# Reading a nanobody interface, substitution by substitution

The target is a DUF3015 domain-containing protein from Solimonas sp. K1W22B-7, or possibly one domain of it: MLLLAYTPLSMACRYTPNSYVETDLQVRQLTVEGMEQRLALLQSGADTGALSRDESTQAKVQAVFNSQGCTAAQHHNYAARNAKLIADWYAAHVEQQRRRDDIAQRFTFFSNQLSQAAR

The starting binder is a nanobody (VHH) of 121 residues: QVQLVESGGGLVQAGDSLRLSCAASGLTFSSYGMGWFRQAPGREREFVASIKGDGSTIYGTDSVKGRFAISRDNAKNTMYLQMNSLKPEDTAVYYCAASPDPNLNYYFGYWGQGTQVTVSS

The two are predicted to dock like this:
Amino acid sequence: MLLLAYTPLSMACRYTPNSYVETDLQVRQLTVEGMEQRLALLQSGADTGALSRDESTQAKVQAVFNSQGCTAAQHHNYAARNAKLIADWYAAHVEQQRRRDDIAQRFTFFSNQLSQAAR
Amino acid sequence: QVQLVESGGGLVQAGDSLRLSCAASGLTFSSYGMGWFRQAPGREREFVASIKGDGSTIYGTDSVKGRFAISRDNAKNTMYLQMNSLKPEDTAVYYCAASPDPNLNYYFGYWGQGTQVTVSS
Repeated sequence: MLLLAYTPLSMACRYTPNSYVETDLQVRQLTVEGMEQRLALLQSGADTGALSRDESTQAKVQAVFNSQGCTAAQHHNYAARNAKLIADWYAAHVEQQRRRDDIAQRFTFFSNQLSQAAR
Repeated sequence: QVQLVESGGGLVQAGDSLRLSCAASGLTFSSYGMGWFRQAPGREREFVASIKGDGSTIYGTDSVKGRFAISRDNAKNTMYLQMNSLKPEDTAVYYCAASPDPNLNYYFGYWGQGTQVTVSS
């Protein structure tokens, strides 16, 4: 049995442009899925008080960051430090651009629907 | 549309305190997550702190944790960064940023113009 399985170095956040983007798109996808679920419950007449916090989505997002050995803070910091590198990576990966754009479109749609439903 | 305007920057001495403000307009403030980033000359931008719609906070590096405090006043559509025990390495342009996701699972899409903080030794 190896005691090194949980050393800080083996669990340290070590993003590359590829792993950052995959993590980021997973987190964005989970966010949109949670928004969709909440909208469906609102439209069915369910009590939305507890669902507005979306704790199930938060747990899934935390698990995604944990799987990379990263925190949300480190994720935000990588994006801030490497904006050009990430943009260049997307320019070279058309399929991932499409995934990002599709998720962004759905985010906007559900955000507008949820805002309208809250009135 | 969405506008973010930072204020409160300036020239201070090491050990001093400074409070930055970010006034937001064109948005339902409580529905947005907010954050502070900074960029020192010749360095990449870095994450300083963020605050969710519900008021919970995330701090970037150990160097700011315990010295800086992020807060928000939803009634005034304003986020703050209280900076205590300032050091020369805190010298940077500080940027306010906003995310349409109050839980901050989505990237910061809106940015202010920045306010300069200079800390002399």

The site is helical, and residues are numbered sequentially along each chain, without an antibody scheme. The binder's framework lies against the target's Ala73, His76, Asn77, Ala80 and Arg81. Its third complementarity-determining region, CDR3, reaches the target's Arg28, Gln58, Val61, His76 and Phe107.

All structures and effects here are computed, by comparing predicted interfaces, and none is measured. Each candidate is made from the working design, the best so far, and judged against it. Substitutions always refer to the binder.

## CDR3 and the target's helices

Problem: What does L104I, an exchange of isomers in CDR3, do to predicted binding?

Solution: It is predicted to weaken binding greatly. The binder's Leu104 only grazes the target's His76, yet with isoleucine the complex cannot be modelled reliably. So slight a contact does not explain the loss; branching next to the backbone may disturb the loop.

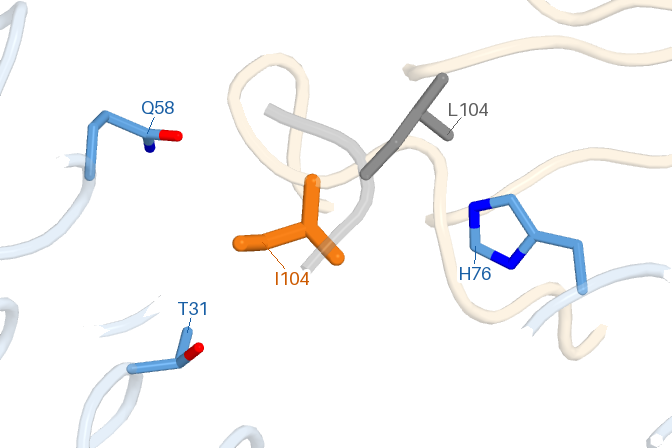
L104I near the target's Thr31, Gln58 and His76, with the old side chain gray, the new one orange and target residues blue. The close-ups each come from a single predicted structure, whose polar contacts are dashed; the text counts only contacts that most of the models share.

Problem: How does D101V, also in CDR3, compare?

Solution: Predicted affinity is much lower. The binder's Asp101 rests against the target's Phe107, while the valine candidate has no dependable placement. A hydrophobic group might seem a natural neighbor for a ring, but aspartate's polarity or shape may help organize the loop.

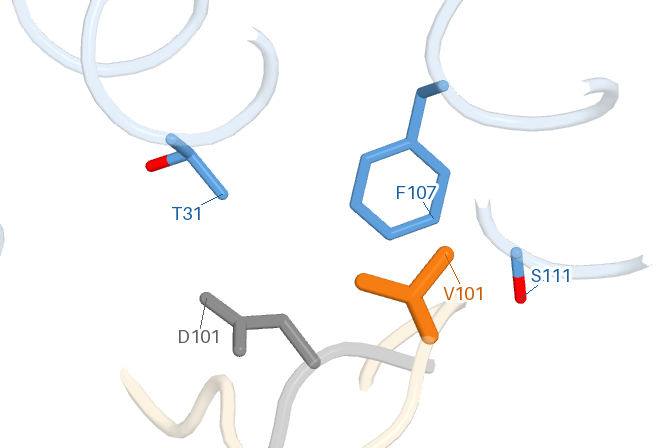
D101V with the target's Thr31, Phe107 and Ser111.

Problem: Next door in the loop, what follows from P100A?

Solution: This is expected to reduce affinity sharply. The binder's Pro100 also leans on the target's Phe107, and with alanine the binding mode is uncertain. Proline both restrains the backbone and offers a nonpolar ring, and either could matter.

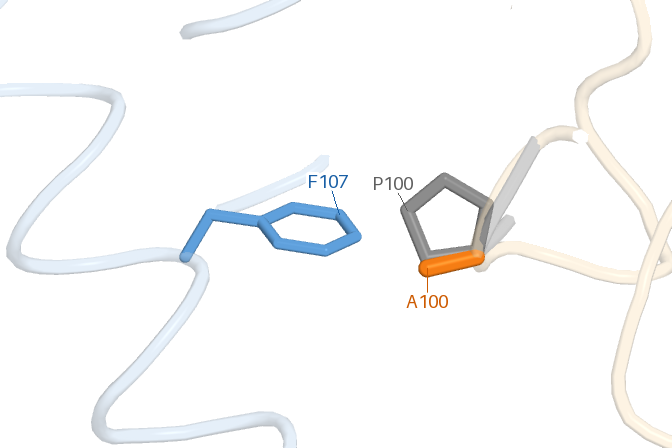
P100A beside the target's Phe107.

Problem: And if that position turns aromatic, with P100F?

Solution: The candidate scores far below the working design. No trustworthy arrangement replaces proline's contact with the target's Phe107. Since smaller and larger side chains both fare poorly, proline's particular geometry probably counts for more than bulk.

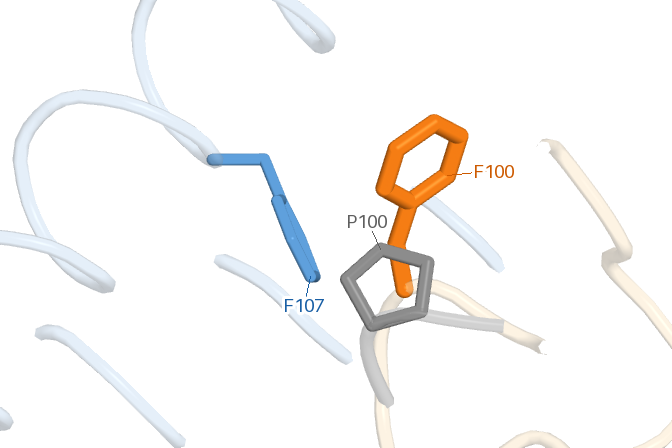
P100F beside the target's Phe107.

Problem: What happens when two CDR3 positions change together, in P100G/Y107F?

Solution: The pair is predicted to diminish binding. Originally the binder's Pro100 meets the target's Phe107, and the binder's Tyr107 meets the target's Arg28; afterwards neither contact can be assigned with confidence. Glycine frees the backbone and phenylalanine lacks a hydroxyl, but their effects cannot be separated.

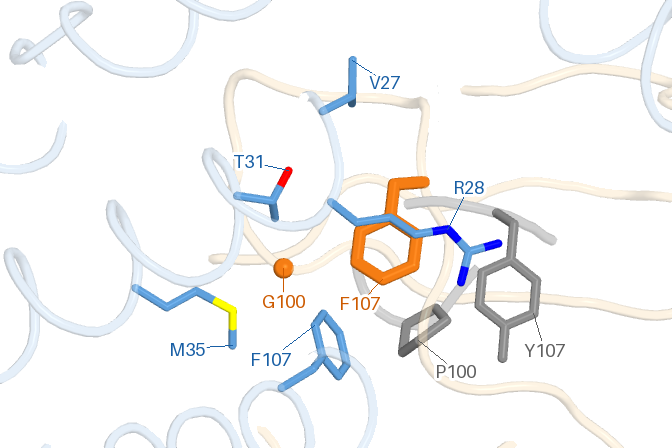
P100G/Y107F with the target's Val27, Arg28, Thr31, Met35 and Phe107.

## Around the target's His76, Val61 and Phe107

Problem: What is the effect of adding a hydroxyl to a CDR3 ring, with F108Y?

Solution: Predicted affinity is far lower. The binder's Phe108 sits against the target's His76, whereas tyrosine leaves the docking unresolved. Histidine can form hydrogen bonds, but a hydroxyl at the ring's tip may be poorly placed to use it.

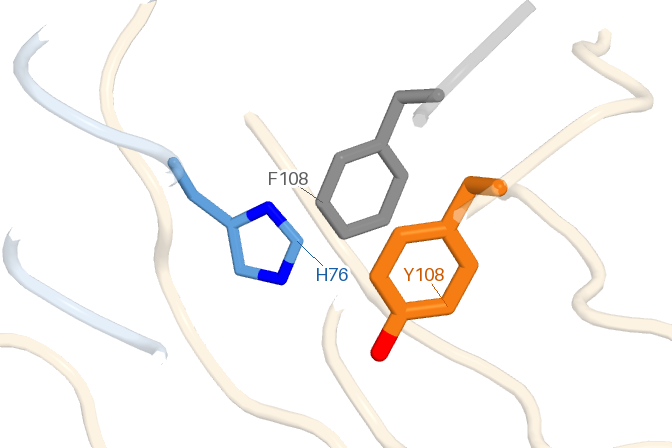
F108Y beside the target's His76.

Problem: How does K52S/N105M, spanning CDR2 and CDR3, fare?

Solution: It is predicted to weaken binding severely. The binder's Lys52 just brushes the target's Gln58, and its Asn105 lies on the target's Val61. The candidate gives no reliable complex. Serine shortens one side chain and methionine removes an amide from the other, so either might cost polar interactions.

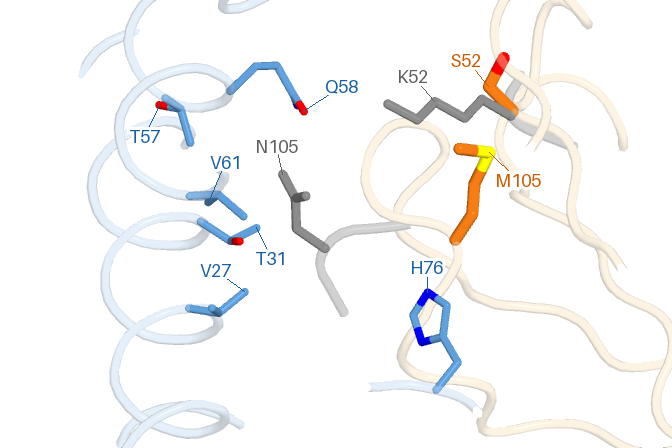
K52S/N105M with target residues including Val27, Gln58, Val61 and His76.

Problem: What about D101G/N105Y, which shrinks one CDR3 residue and enlarges another?

Solution: This scores far below the working design. The contacts of the binder's Asp101 and Asn105, with the target's Phe107 and Val61 respectively, give way to an uncertain fit. Added flexibility, crowding by tyrosine, or both could be responsible.

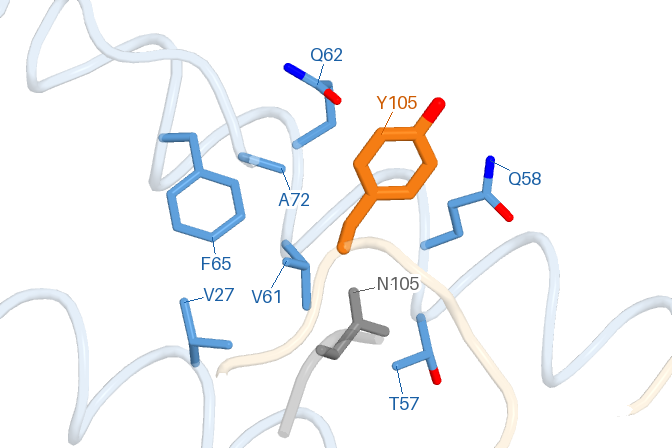
The N105Y substitution with target residues including Val27, Gln58, Val61 and Phe65.

Problem: What follows from removing a whole CDR3 side chain, with Y106G?

Solution: It is expected to reduce affinity greatly. The binder's Tyr106 touches both Arg28 and Phe107 of the target, and the glycine candidate cannot be positioned with confidence. An aromatic ring suits both an arginine and another ring, so its removal plausibly takes away an anchor.

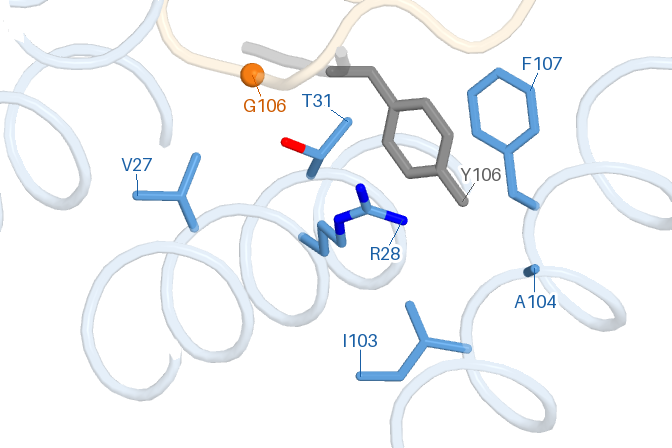
Y106G with target residues including Arg28, Thr31, Ile103 and Phe107.

Problem: How does a branched side chain in CDR3 perform, with P100I?

Solution: Predicted affinity is much lower. Where proline meets the target's Phe107, isoleucine yields no credible docking. It keeps the nonpolar character but lacks the ring that closes onto the backbone, again suggesting a structural role for proline.

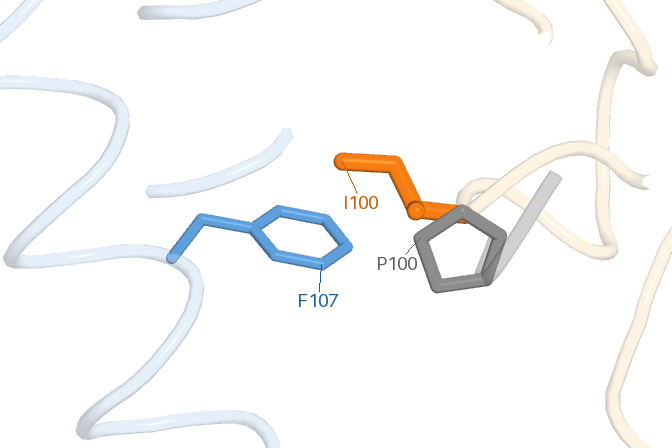
P100I beside the target's Phe107.

Problem: What comes of the CDR3 combination N105G/F108Y?

Solution: It is predicted to diminish binding drastically. The original residues contact the target's Val61 and His76, but the new pair leaves the binder's orientation in doubt. F108Y alone already has a large predicted cost, so this says little about glycine at position 105.

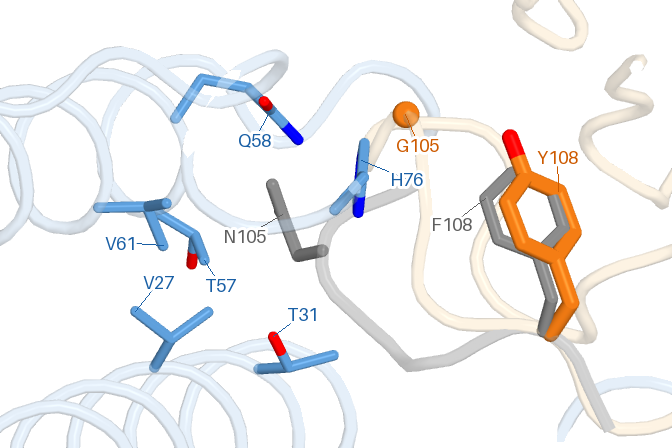
N105G/F108Y with target residues including Val27, Gln58, Val61 and His76.

Problem: And what does leucine do in CDR3, with D101L?

Solution: The candidate scores below the working design, though less steeply than the valine version. Aspartate's contact with the target's Phe107 again has no dependable replacement. Both substitutions remove the carboxylate, which may support the loop, but the contacts do not show how.

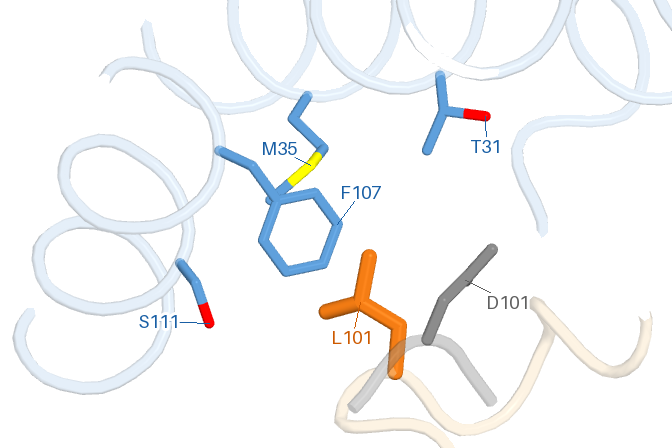
D101L with the target's Thr31, Met35, Phe107 and Ser111.

## The aromatic stretch of CDR3

Problem: What is the effect of a larger ring system, with F108W?

Solution: It is predicted to strengthen binding, and F108W enters the working design. The binder's Trp108 keeps phenylalanine's contact with the target's His76 and adds a hydrogen bond to it. Tryptophan's ring NH is a donor placed quite differently from tyrosine's hydroxyl, which may explain their opposite outcomes.

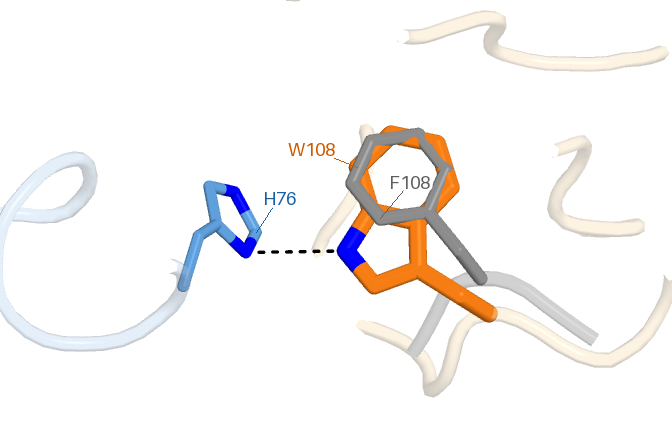
F108W beside the target's His76.

Problem: What does the same residue do two positions earlier, with Y106W?

Solution: Predicted affinity is far lower. Tyrosine lies against the target's Arg28 and Phe107, while tryptophan gives no convincing complex. Taken with the glycine result, this suggests a space that needs filling but cannot take a fused double ring.

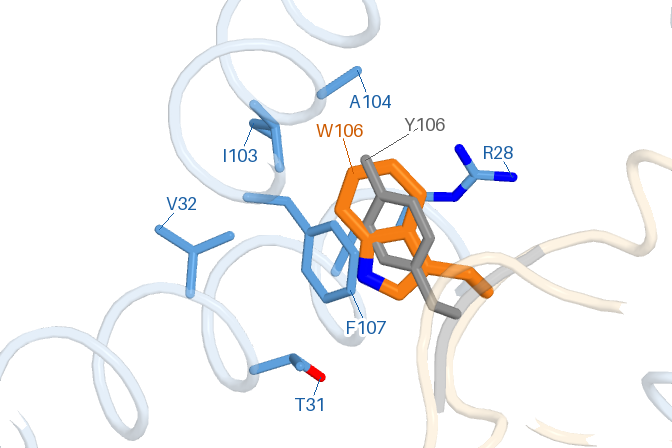
Y106W with the target's Arg28, Thr31, Val32, Ile103, Ala104 and Phe107.

Problem: How does L104G/Y106F, which trims two CDR3 side chains, compare?

Solution: The pair is expected to enhance affinity greatly, and both substitutions join F108W in the working design. The binder's Phe106 retains the target's Arg28 and Phe107 and now also reaches its Thr31, Ile103 and Ala104. Gly104, like the leucine before it, only skims the target's His76. Meanwhile the target's Gln58 gains a hydrogen bond from the binder's Lys52 and loses one with the binder's Asn105.

Without a hydroxyl, the ring may settle deeper into a largely nonpolar pocket, while glycine may allow a loop shape that leucine and isoleucine resist. Neither substitution is tested alone, so the credit belongs to the pair.

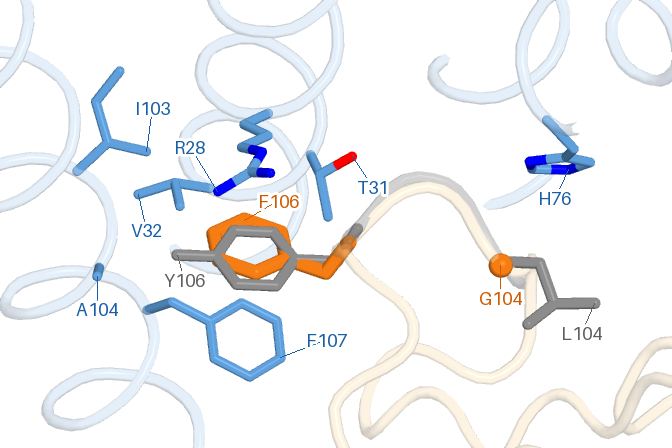
L104G/Y106F with target residues including Arg28, Thr31, His76, Ile103, Ala104 and Phe107.

## Across the three binding loops

Problem: What happens with I58N/Y107F, one substitution in CDR2 and one in CDR3?

Solution: It is predicted to weaken binding greatly. The binder's Ile58 covers the target's Ala73 and its Tyr107 lies along the target's Arg28, but the candidate has no reliable placement. Asparagine may be a poor partner for alanine's methyl group, or tyrosine's hydroxyl may matter. Y107F appears only in pairs, so its own effect remains unknown.

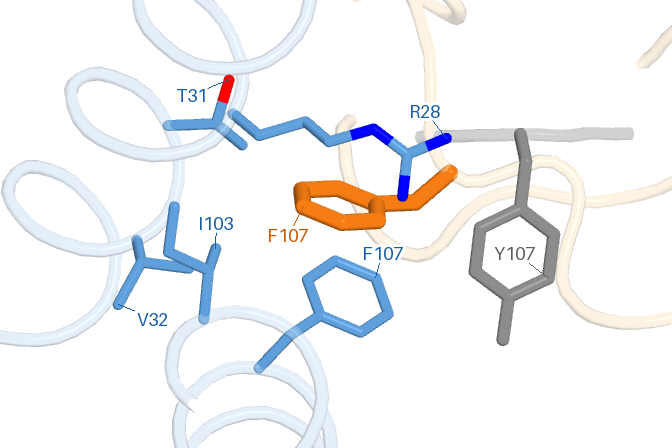
The Y107F substitution with the target's Arg28, Thr31, Val32, Ile103 and Phe107.

Problem: What does F29L do in CDR1?

Solution: Predicted affinity is essentially unchanged, and the substitution is not carried forward. Neither phenylalanine nor leucine makes a persistent contact with the target, which probably explains the indifference.

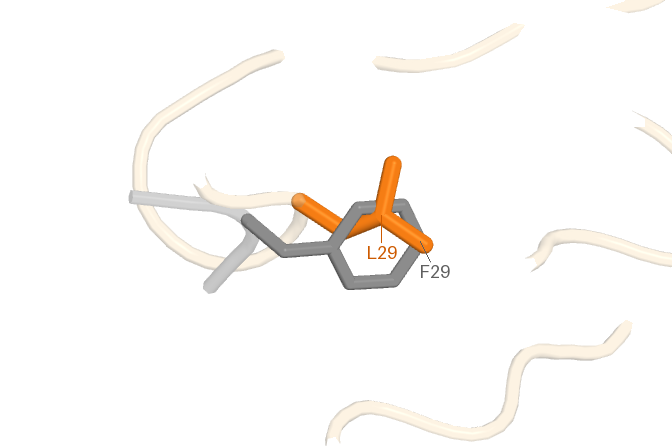
F29L, with no target residue close enough to be drawn.

## The interface as a whole

The best design overall carries L104G/Y106F/F108W and scores far above the start, with a confidently predicted interface: QVQLVESGGGLVQAGDSLRLSCAASGLTFSSYGMGWFRQAPGREREFVASIKGDGSTIYGTDSVKGRFAISRDNAKNTMYLQMNSLKPEDTAVYYCAASPDPNGNFYWGYWGQGTQVTVSS

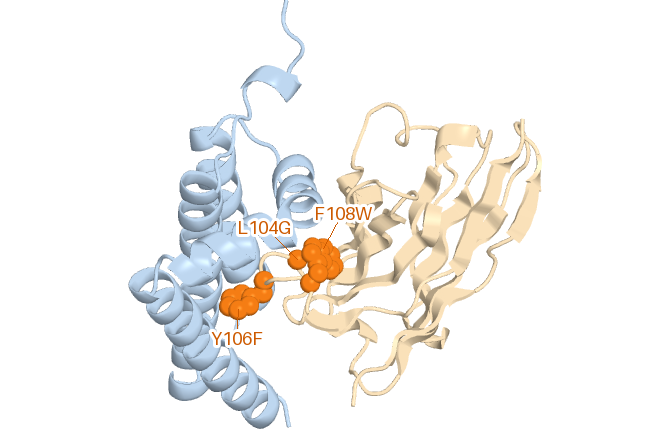
The final complex, with the target pale blue, the binder pale orange and the side chains that differ from the start as orange spheres.

The predictions favor a binder that presents well-fitted aromatic rings from CDR3. At binder position 106, they favor phenylalanine, accompanied by glycine at 104, in the pocket formed by the target's Arg28, Thr31, Ile103, Ala104 and Phe107. At position 108 they favor tryptophan, which both lies against the target's His76 and hydrogen-bonds to it.

They also favor keeping the binder's Pro100 and Asp101 beside the target's Phe107. Polar side chains serve the target's Gln58: the binder's Lys52 and Asn103 both hydrogen-bond to it, and Asn103 also bonds to the target's Asp54. The binder's Asn105 meets the target's Val27 and Val61, its Tyr107 meets Arg28, and its Ile58 meets Ala73. Keeping these three is the cautious choice, since they change only in paired substitutions.

The framework supplies the rest, though no candidate probes it. The binder's Phe37, Glu44, Arg45 and Phe47 cover the target helix from Ala73 to Arg81, with backbone hydrogen bonds to the target's Asn77 and Arg81.

The predictions argue against replacing the binder's Pro100, and against valine or leucine at 101, isoleucine at 104, glycine or tryptophan at 106, and tyrosine at 108. What they favor is a preserved loop shape, a single nonpolar ring in the pocket, and a larger, hydrogen-bonding ring at the target's His76.